# Side-chain changes in a nanobody designed against AhpD

The target was the alkyl hydroperoxide reductase AhpD from Photobacterium.

Target sequence: MSVIDDQIALLSSLLTKQTDLTNDNLVYATWAAALNSQSKYVVENISKQIKRPDVDTLQDIEYAISRMGVTNPYFIARQFVDIKQGGSLNSLHFQPLHALNIKNETAYHYACVVVSLMNGGHMCLASHVNSLLERNETEQSIDAAMRLAAVCCSLSKRTFIDDILNNNH

Starting nanobody, numbered sequentially along the chain: QVQLVESGGGLVQPGGSLRLSCAASRSLNLFLMVGWYRQAPGKERESVASHYILGFIKYADSVKGRFTISRDNAKNTVYLQMNSLKPEDTAVYYCTTFDGATMEESWGQGTQVTVSS

Folding the sequences together gives this model.
Amino acid sequence: MSVIDDQIALLSSLLTKQTDLTNDNLVYATWAAALNSQSKYVVENISKQIKRPDVDTLQDIEYAISRMGVTNPYFIARQFVDIKQGGSLNSLHFQPLHALNIKNETAYHYACVVVSLMNGGHMCLASHVNSLLERNETEQSIDAAMRLAAVCCSLSKRTFIDDILNNNH
Amino acid sequence: QVQLVESGGGLVQPGGSLRLSCAASRSLNLFLMVGWYRQAPGKERESVASHYILGFIKYADSVKGRFTISRDNAKNTVYLQMNSLKPEDTAVYYCTTFDGATMEESWGQGTQVTVSS
Repeated sequence: MSVIDDQIALLSSLLTKQTDLTNDNLVYATWAAALNSQSKYVVENISKQIKRPDVDTLQDIEYAISRMGVTNPYFIARQFVDIKQGGSLNSLHFQPLHALNIKNETAYHYACVVVSLMNGGHMCLASHVNSLLERNETEQSIDAAMRLAAVCCSLSKRTFIDDILNNNH
Repeated sequence: QVQLVESGGGLVQPGGSLRLSCAASRSLNLFLMVGWYRQAPGKERESVASHYILGFIKYADSVKGRFTISRDNAKNTVYLQMNSLKPEDTAVYYCTTFDGATMEESWGQGTQVTVSS
């Protein structure tokens, strides 16, 4: 019995048993969580169940990781800092989504949900969840993506913990 | 594409009140922020009030206690209640939205508010 048995079971269930988050939505959410986790442990476990996606899919996922990496902290800051200047998207040099040639926009939003949850970006999380709901995605599918993000956050810590606790006697 | 239509501007005496409305062509739930900016002649556009997703609201110091931003999600409409108006509040007021999922900003054409004796 391992201290992470529950987390391993959750990840396995999300990848192989649940039926709410499927197809491209599952692929985007899973690989966004893996890559954003910065954990070889998570990437290796996910690779066994979900093949590394093609180049176009990875590009969409990289956009999600890269863009949320800016917007998650920036809009947290705008919530708490009340300065008269700023708030314009031009200051972030962002092109609108339609200019990025995203291959699967619904799945892209699932990747953004996952990344935003993992980064603590609650405003961006809410924006992407609401976009999915407007696209008639189910609450069950969105919750599955959020549980996937959360379990990957937990498992991402294993490499460092194991290195510290097991490699030094 | 989001369309924003402002209304409710006009001429009012100091101490008076106005209520601005902004009707959006899409659900307000899509926006990370909806807000009001203003621009007086010869000055830069400045934020007046911002209503963020999840219910956070910010006001410029110059309007705190006098202005109230609100929204009616069923009508896709954002309001700015302006009380105790001062000549310094004279400006064109713009409704703006930011879609946090698409990174698109939208702006209304503006409505003139003039506070004069």

All structures and changes in binding described here were predicted, and none was measured.

## E105→I

The starting nanobody was the first template, the design to which changes were applied until a better one replaced it. Its CDR3 residue E105 lay against target S88 and L89 and hydrogen-bonded to the L89 backbone. For the E105→I variant, predicted binding strength shrank, and the change was dropped. Isoleucine still touched L89 but could not supply the hydrogen bond, a plausible cause of the loss.

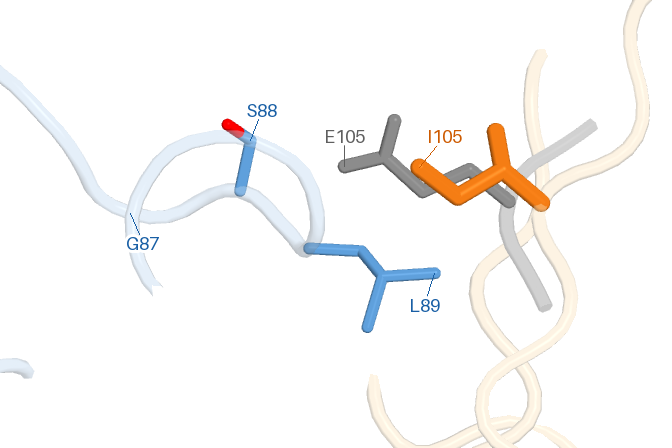
E105→I beside target G87, S88 and L89, with the old side chain gray, the new one orange and target residues blue. These views use one predicted model apiece and draw its polar contacts as dashes; some don't hold up in repeat predictions, and the text doesn't count them.

## G100→S

G100, in CDR3, only grazed target S127 and H128. With serine there, modelled binding was unaffected, and the template stood. The new hydroxyl hydrogen-bonded to S127, apparently too small an addition to matter.

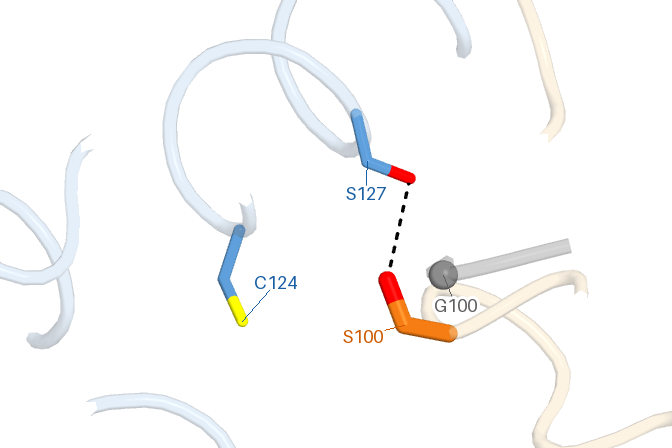
G100→S beside target C124 and S127.

## F56→Y

F56, in CDR2, rested on target Q79. Relative to the template, F56→Y gave an equivalent predicted binder and was not retained. Tyrosine kept the contact and added a hydrogen bond to Q79, which may merely have replaced bonds to water.

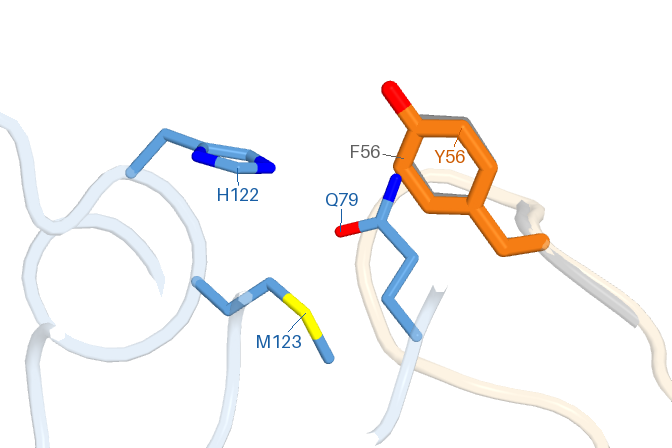
F56→Y with target Q79, H122 and M123.

## N29→S, G100→L and M103→G

In CDR1, N29 bonded through its backbone to target N130. In CDR3, G100 made little contact, while M103 lay against target T71 and F94. The modelled interaction of this variant kept the strength of the template, which stayed in place.

S29 preserved the backbone bond. L100 reached target M68, T71, F94, C124, S127 and H128, whereas G103 barely met the surface. Leucine may have compensated for the missing methionine, though their effects were not separated.

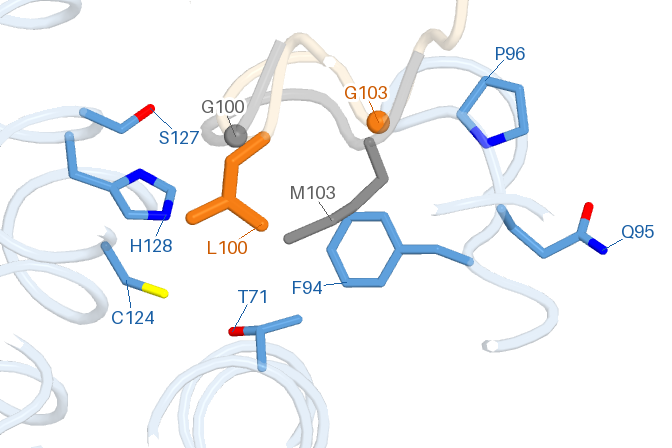
G100→L and M103→G among target T71, F94, C124, S127 and H128.

## M103→W

M103, in contact with target T71 and F94, was next replaced alone. M103→W essentially left predicted binding as it was and was set aside. Tryptophan also reached target F75 and L89, suggesting that this largely nonpolar site accepted extra bulk without rewarding it.

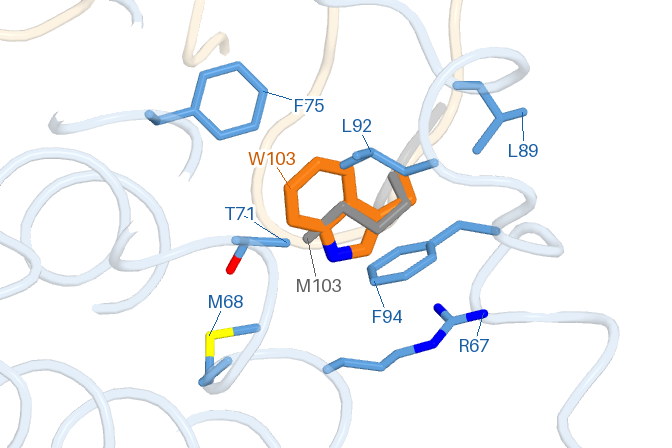
M103→W with target T71, F75, L89 and F94.

## N29→Q, Y52→D and T102→V

N29 made its backbone bond to target N130, and Y52 in CDR2 leaned on target M123. T102 in CDR3 touched target L97, their backbones joined by a hydrogen bond. By prediction, this variant probably bound less strongly, and it was discarded.

Q29 and V102 preserved the earlier contacts, while D52 still touched M123 and hydrogen-bonded to target Q79. Exchanging an aromatic ring for a charge beside methionine was the likeliest cost, but that change was never tested alone.

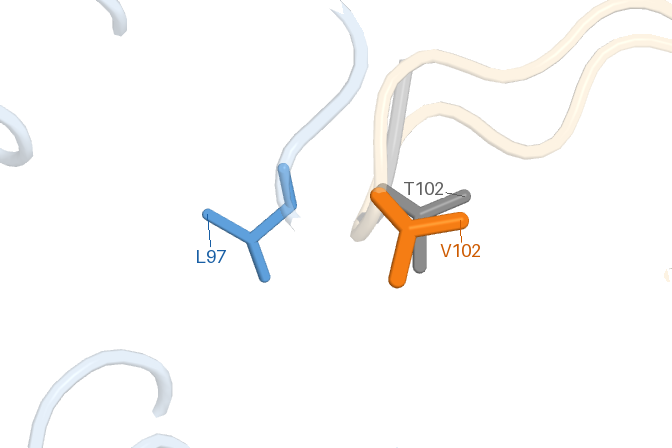
T102→V beside target L97.

## N29→S

N29, with its backbone bond to target N130, was then changed by itself. For the N29→S variant, computed binding strength persisted, and asparagine was kept. Serine made the same bond, as expected of a contact that needs no particular side chain.

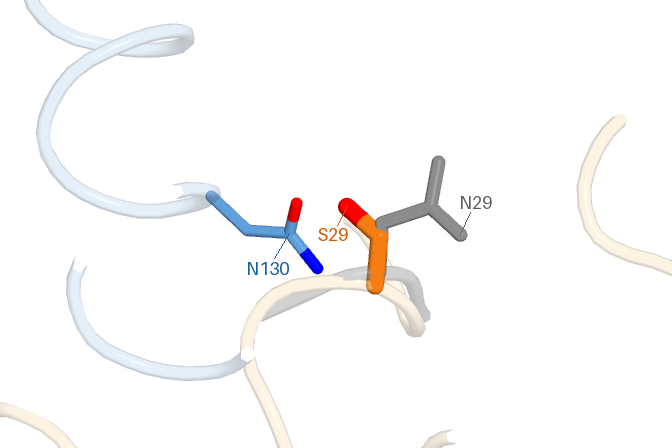
N29→S beside target N130.

## F98→W

F98, in CDR3, sat against target F75 and L89. With F98→W, predicted binding improved, and the variant became the template. The larger ring kept both partners and extended to target G87 and S88, so broader coverage may have helped. Elsewhere, binder K58 gained a hydrogen bond to the backbone of target R78.

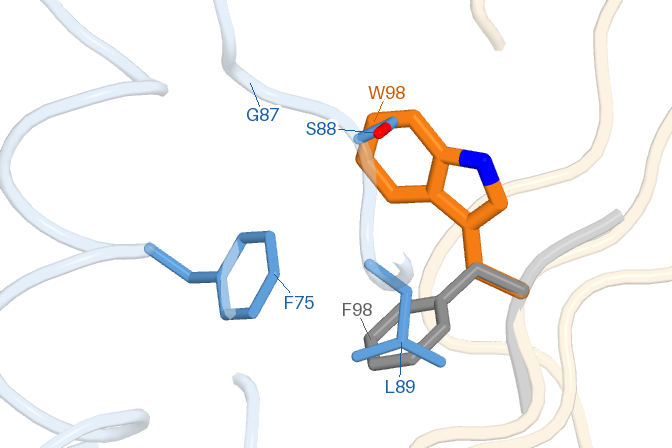
F98→W with target F75, G87, S88 and L89.

## T102→V

In the new template, T102 held target L97 through a bond between their backbones. T102→V made an equivalent binder in the prediction and was not carried forward. Valine, similar in shape, kept the bond and added contact with L97, implying that the threonine hydroxyl mattered little.

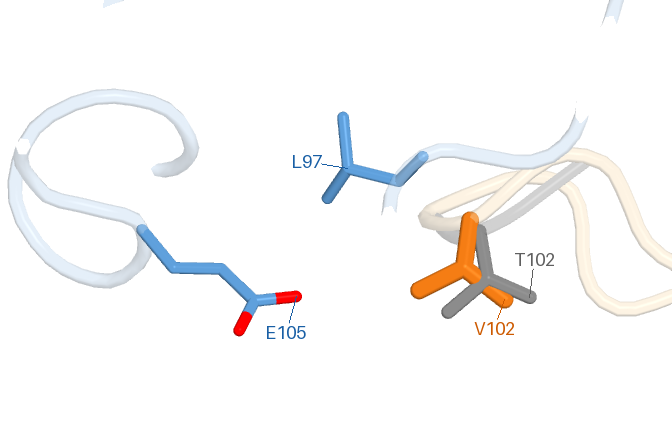
T102→V with the target's L97 and E105.

## G100→E

G100 still only skimmed target S127 and H128. The modelled interaction of the G100→E variant gained strength over the template, which it replaced. Glutamate hydrogen-bonded to target T71, S127 and H128 and lay against T71, L89 and C124. It seemed to combine the reach that serine lacked with the polar tip that leucine lacked.

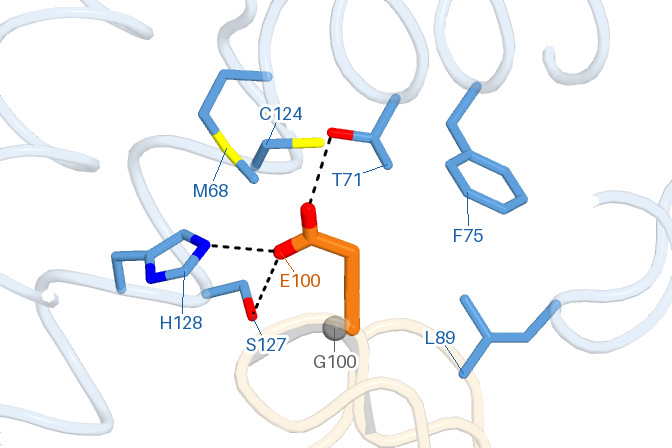
G100→E among target T71, L89, C124, S127 and H128.

## M103→E

M103 now touched target T71, L89 and F94. The predicted effect of M103→E was to reduce binding, so methionine stayed. Glutamate retained only the F94 contact. Because glycine had been tolerated in an earlier combination, the cost may have come less from lost contact than from placing a charge on a nonpolar surface near binder E100.

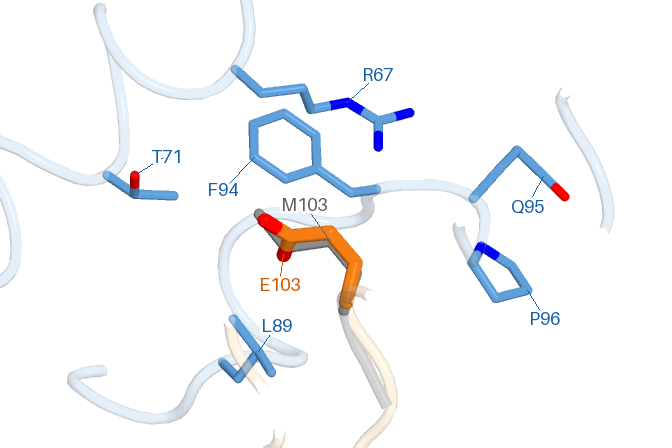
M103→E with target T71, L89 and F94.

## L54→F

L54, in CDR2, fitted against target H122 and A126. The L54→F variant was expected to bind less strongly and was rejected. Phenylalanine met the same residues, so its own contacts did not explain the result. Neighbouring binder I53 lost touch with target S127, hinting that the ring shifted the loop.

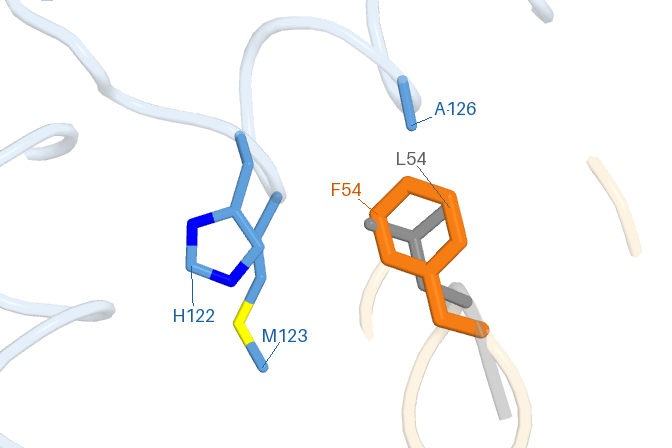
L54→F with target H122, M123 and A126.

## R26→K, L54→Y and E105→D

In the template, CDR1 residue R26 formed a salt bridge with target E134, and L54 touched target H122 and A126. E105 now lay against target N90 and bonded to its backbone. For this variant, predicted binding strength shrank, and the template remained.

K26 had no stable partner. Y54 added a hydrogen bond to the H122 backbone, and D105 bonded to target S88, L89 and N90. The lost salt bridge or another ring at position 54 could have outweighed these bonds, but no single cause was isolated.

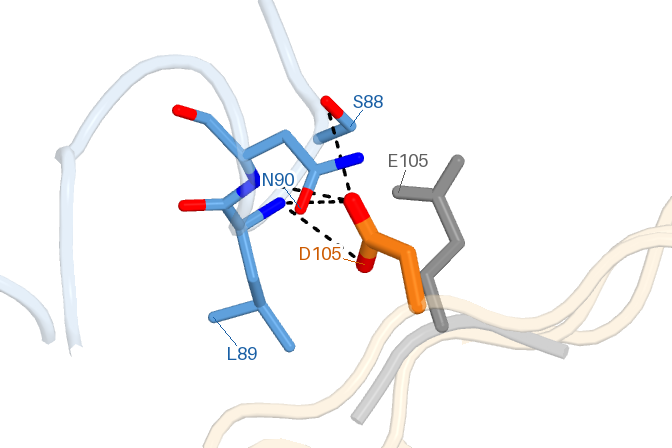
E105→D beside target S88, L89 and N90.

## L32→I, M33→I and W98→E

In CDR1, L32 touched target F75 and M123, while M33 had no lasting contact. W98 covered target F75, G87, S88 and L89. With these changes, computed binding improved, and all were carried into the new template.

I32 extended its contacts to target C124 and S127, and I33 reached F75. E98 formed a salt bridge with target R78 and a hydrogen bond to the L89 backbone. The isoleucines may have covered F75 while glutamate supplied polar partners, although the gain could be assigned only to the set.

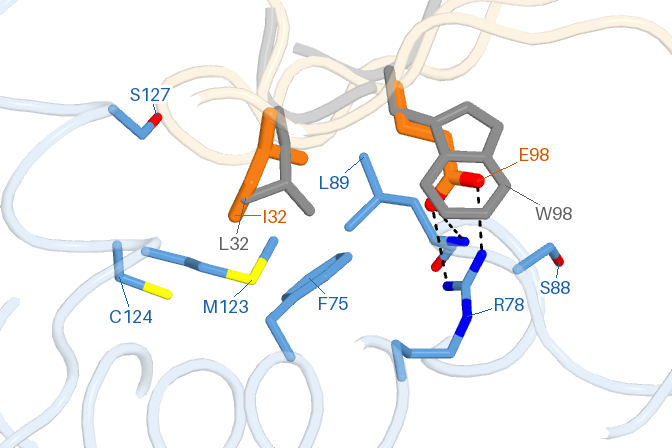
W98→E and L32→I with target F75, R78, L89, M123, C124 and S127.

## A101→V

A101, in CDR3, hydrogen-bonded through its backbone to target S127. Relative to the template, A101→V gave a poorer predicted binder and was dropped. Valine touched target S127, H128 and S131, but the bond disappeared, perhaps because the branched side chain held the backbone away.

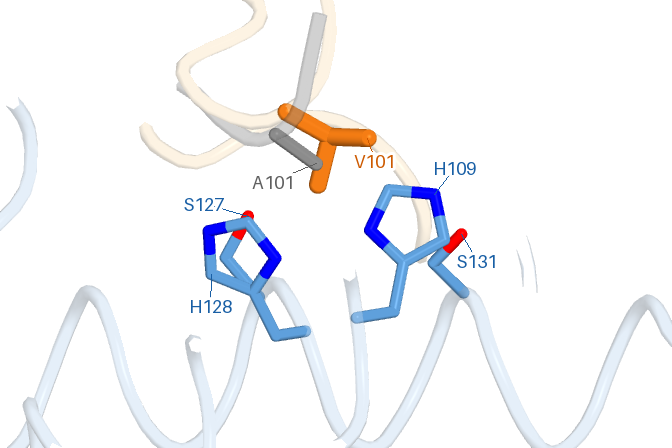
A101→V with target S127, H128 and S131.

## E100→L

E100 lay among target M68, T71, F75, C124 and H128, hydrogen-bonding to T71, S127 and H128. The modelled interaction of the E100→L variant lost a great deal of strength against the template, so glutamate stayed. Leucine occupied much the same site without the hydrogen bonds. This suggested that filling the space was insufficient, consistent with the earlier L100 variant doing no better than its glycine template.

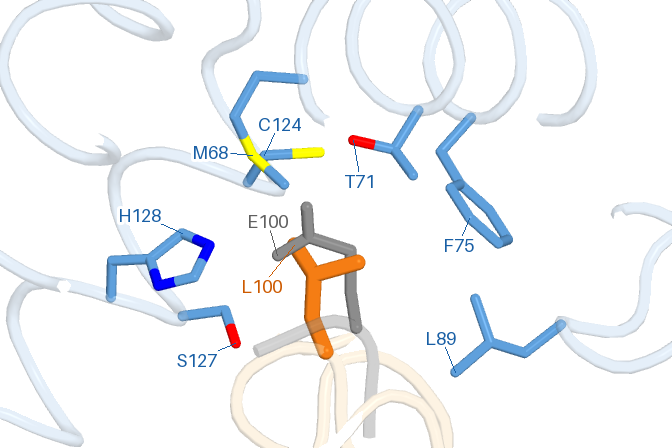
E100→L among target M68, T71, F75, C124, S127 and H128.

## I33→R

I33 rested against target F75. I33→R left predicted binding essentially as it was and was not adopted. Arginine gave up F75 and brought a like charge near target R78. New hydrogen bonds from binder framework residues Y37 and S47, to target G86 and K84 respectively, may have offset this, or I33 may have contributed little.

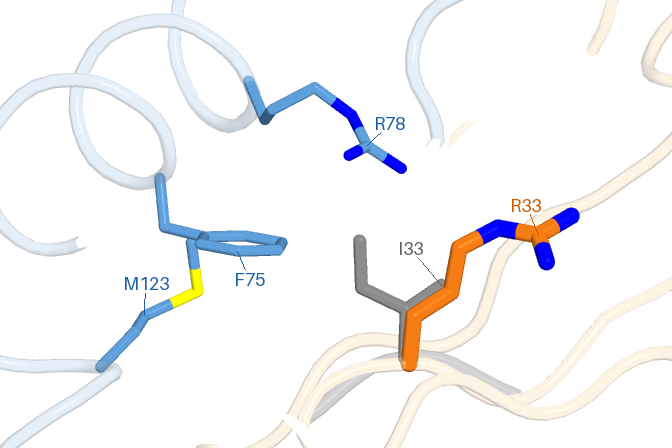
I33→R with target F75, R78 and M123.

## E98→F

E98 paired with target R78, touched target L89 and bonded to its backbone. The E98→F variant was predicted to bind less strongly, and the template stood. Restoring the original phenylalanine gave contact with target S88 and L89 but removed both polar interactions, and the ring did not regain target F75. With I32 and I33 present, glutamate therefore appeared the better fit, although it was never compared with tryptophan alone.

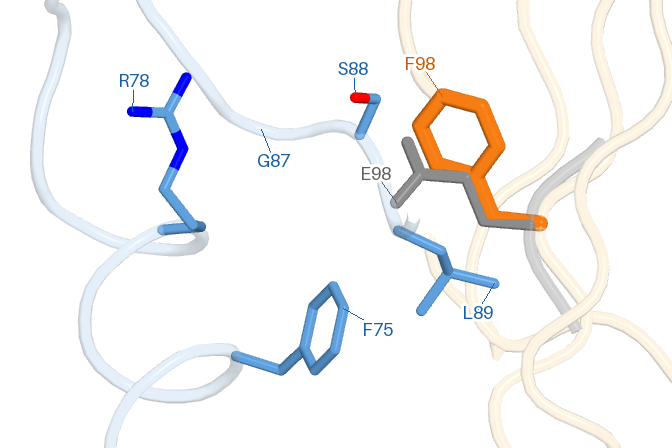
E98→F with target F75, R78, S88 and L89.

## The resulting design

The best design carried L32→I, M33→I, F98→E (by way of tryptophan) and G100→E. It was predicted to bind far better than the starting nanobody, with a confidently modelled interface.

Final sequence: QVQLVESGGGLVQPGGSLRLSCAASRSLNLFIIVGWYRQAPGKERESVASHYILGFIKYADSVKGRFTISRDNAKNTVYLQMNSLKPEDTAVYYCTTEDEATMEESWGQGTQVTVSS

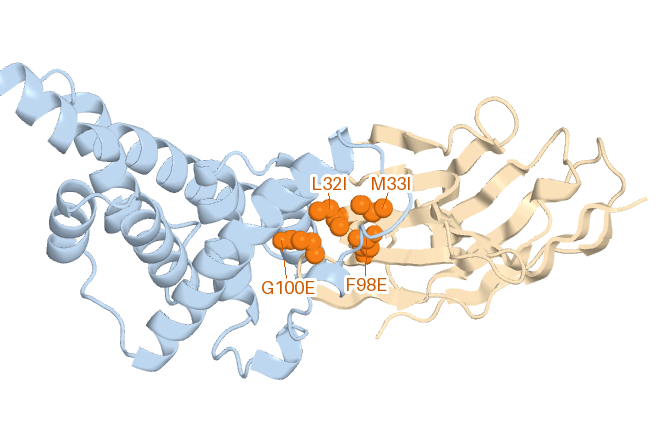
The final complex, with the target pale blue, the binder pale orange and side chains that differ from the start as orange spheres.

## What the predictions favored

The predictions favored polar anchors in CDR3 flanked by nonpolar contact. The clearest preference was for glutamate at binder position 100, long enough to hydrogen-bond to target T71, S127 and H128. Glutamate also suited position 98, opposite target R78, when accompanied by I32 and I33, and position 105, along the backbone of target L89 and N90.

Around these anchors, binder I32, Y52, I53 and L54 covered the target surface around M123, and M103 lay against target T71 and F94. Binder K58 held the target backbone near Q79 and formed a salt bridge with target D82. Binder positions 29 and 102 bonded through their backbones and tolerated conservative changes, while position 33 accepted even arginine.

The predictions disfavored nonpolar replacements for the binder's anchoring glutamates, a negative charge at 103, an aromatic ring at 54 and valine in place of the small A101. They also gave little reason to add contacts for their own sake, since new hydrogen bonds or extra bulk often left modelled binding unchanged.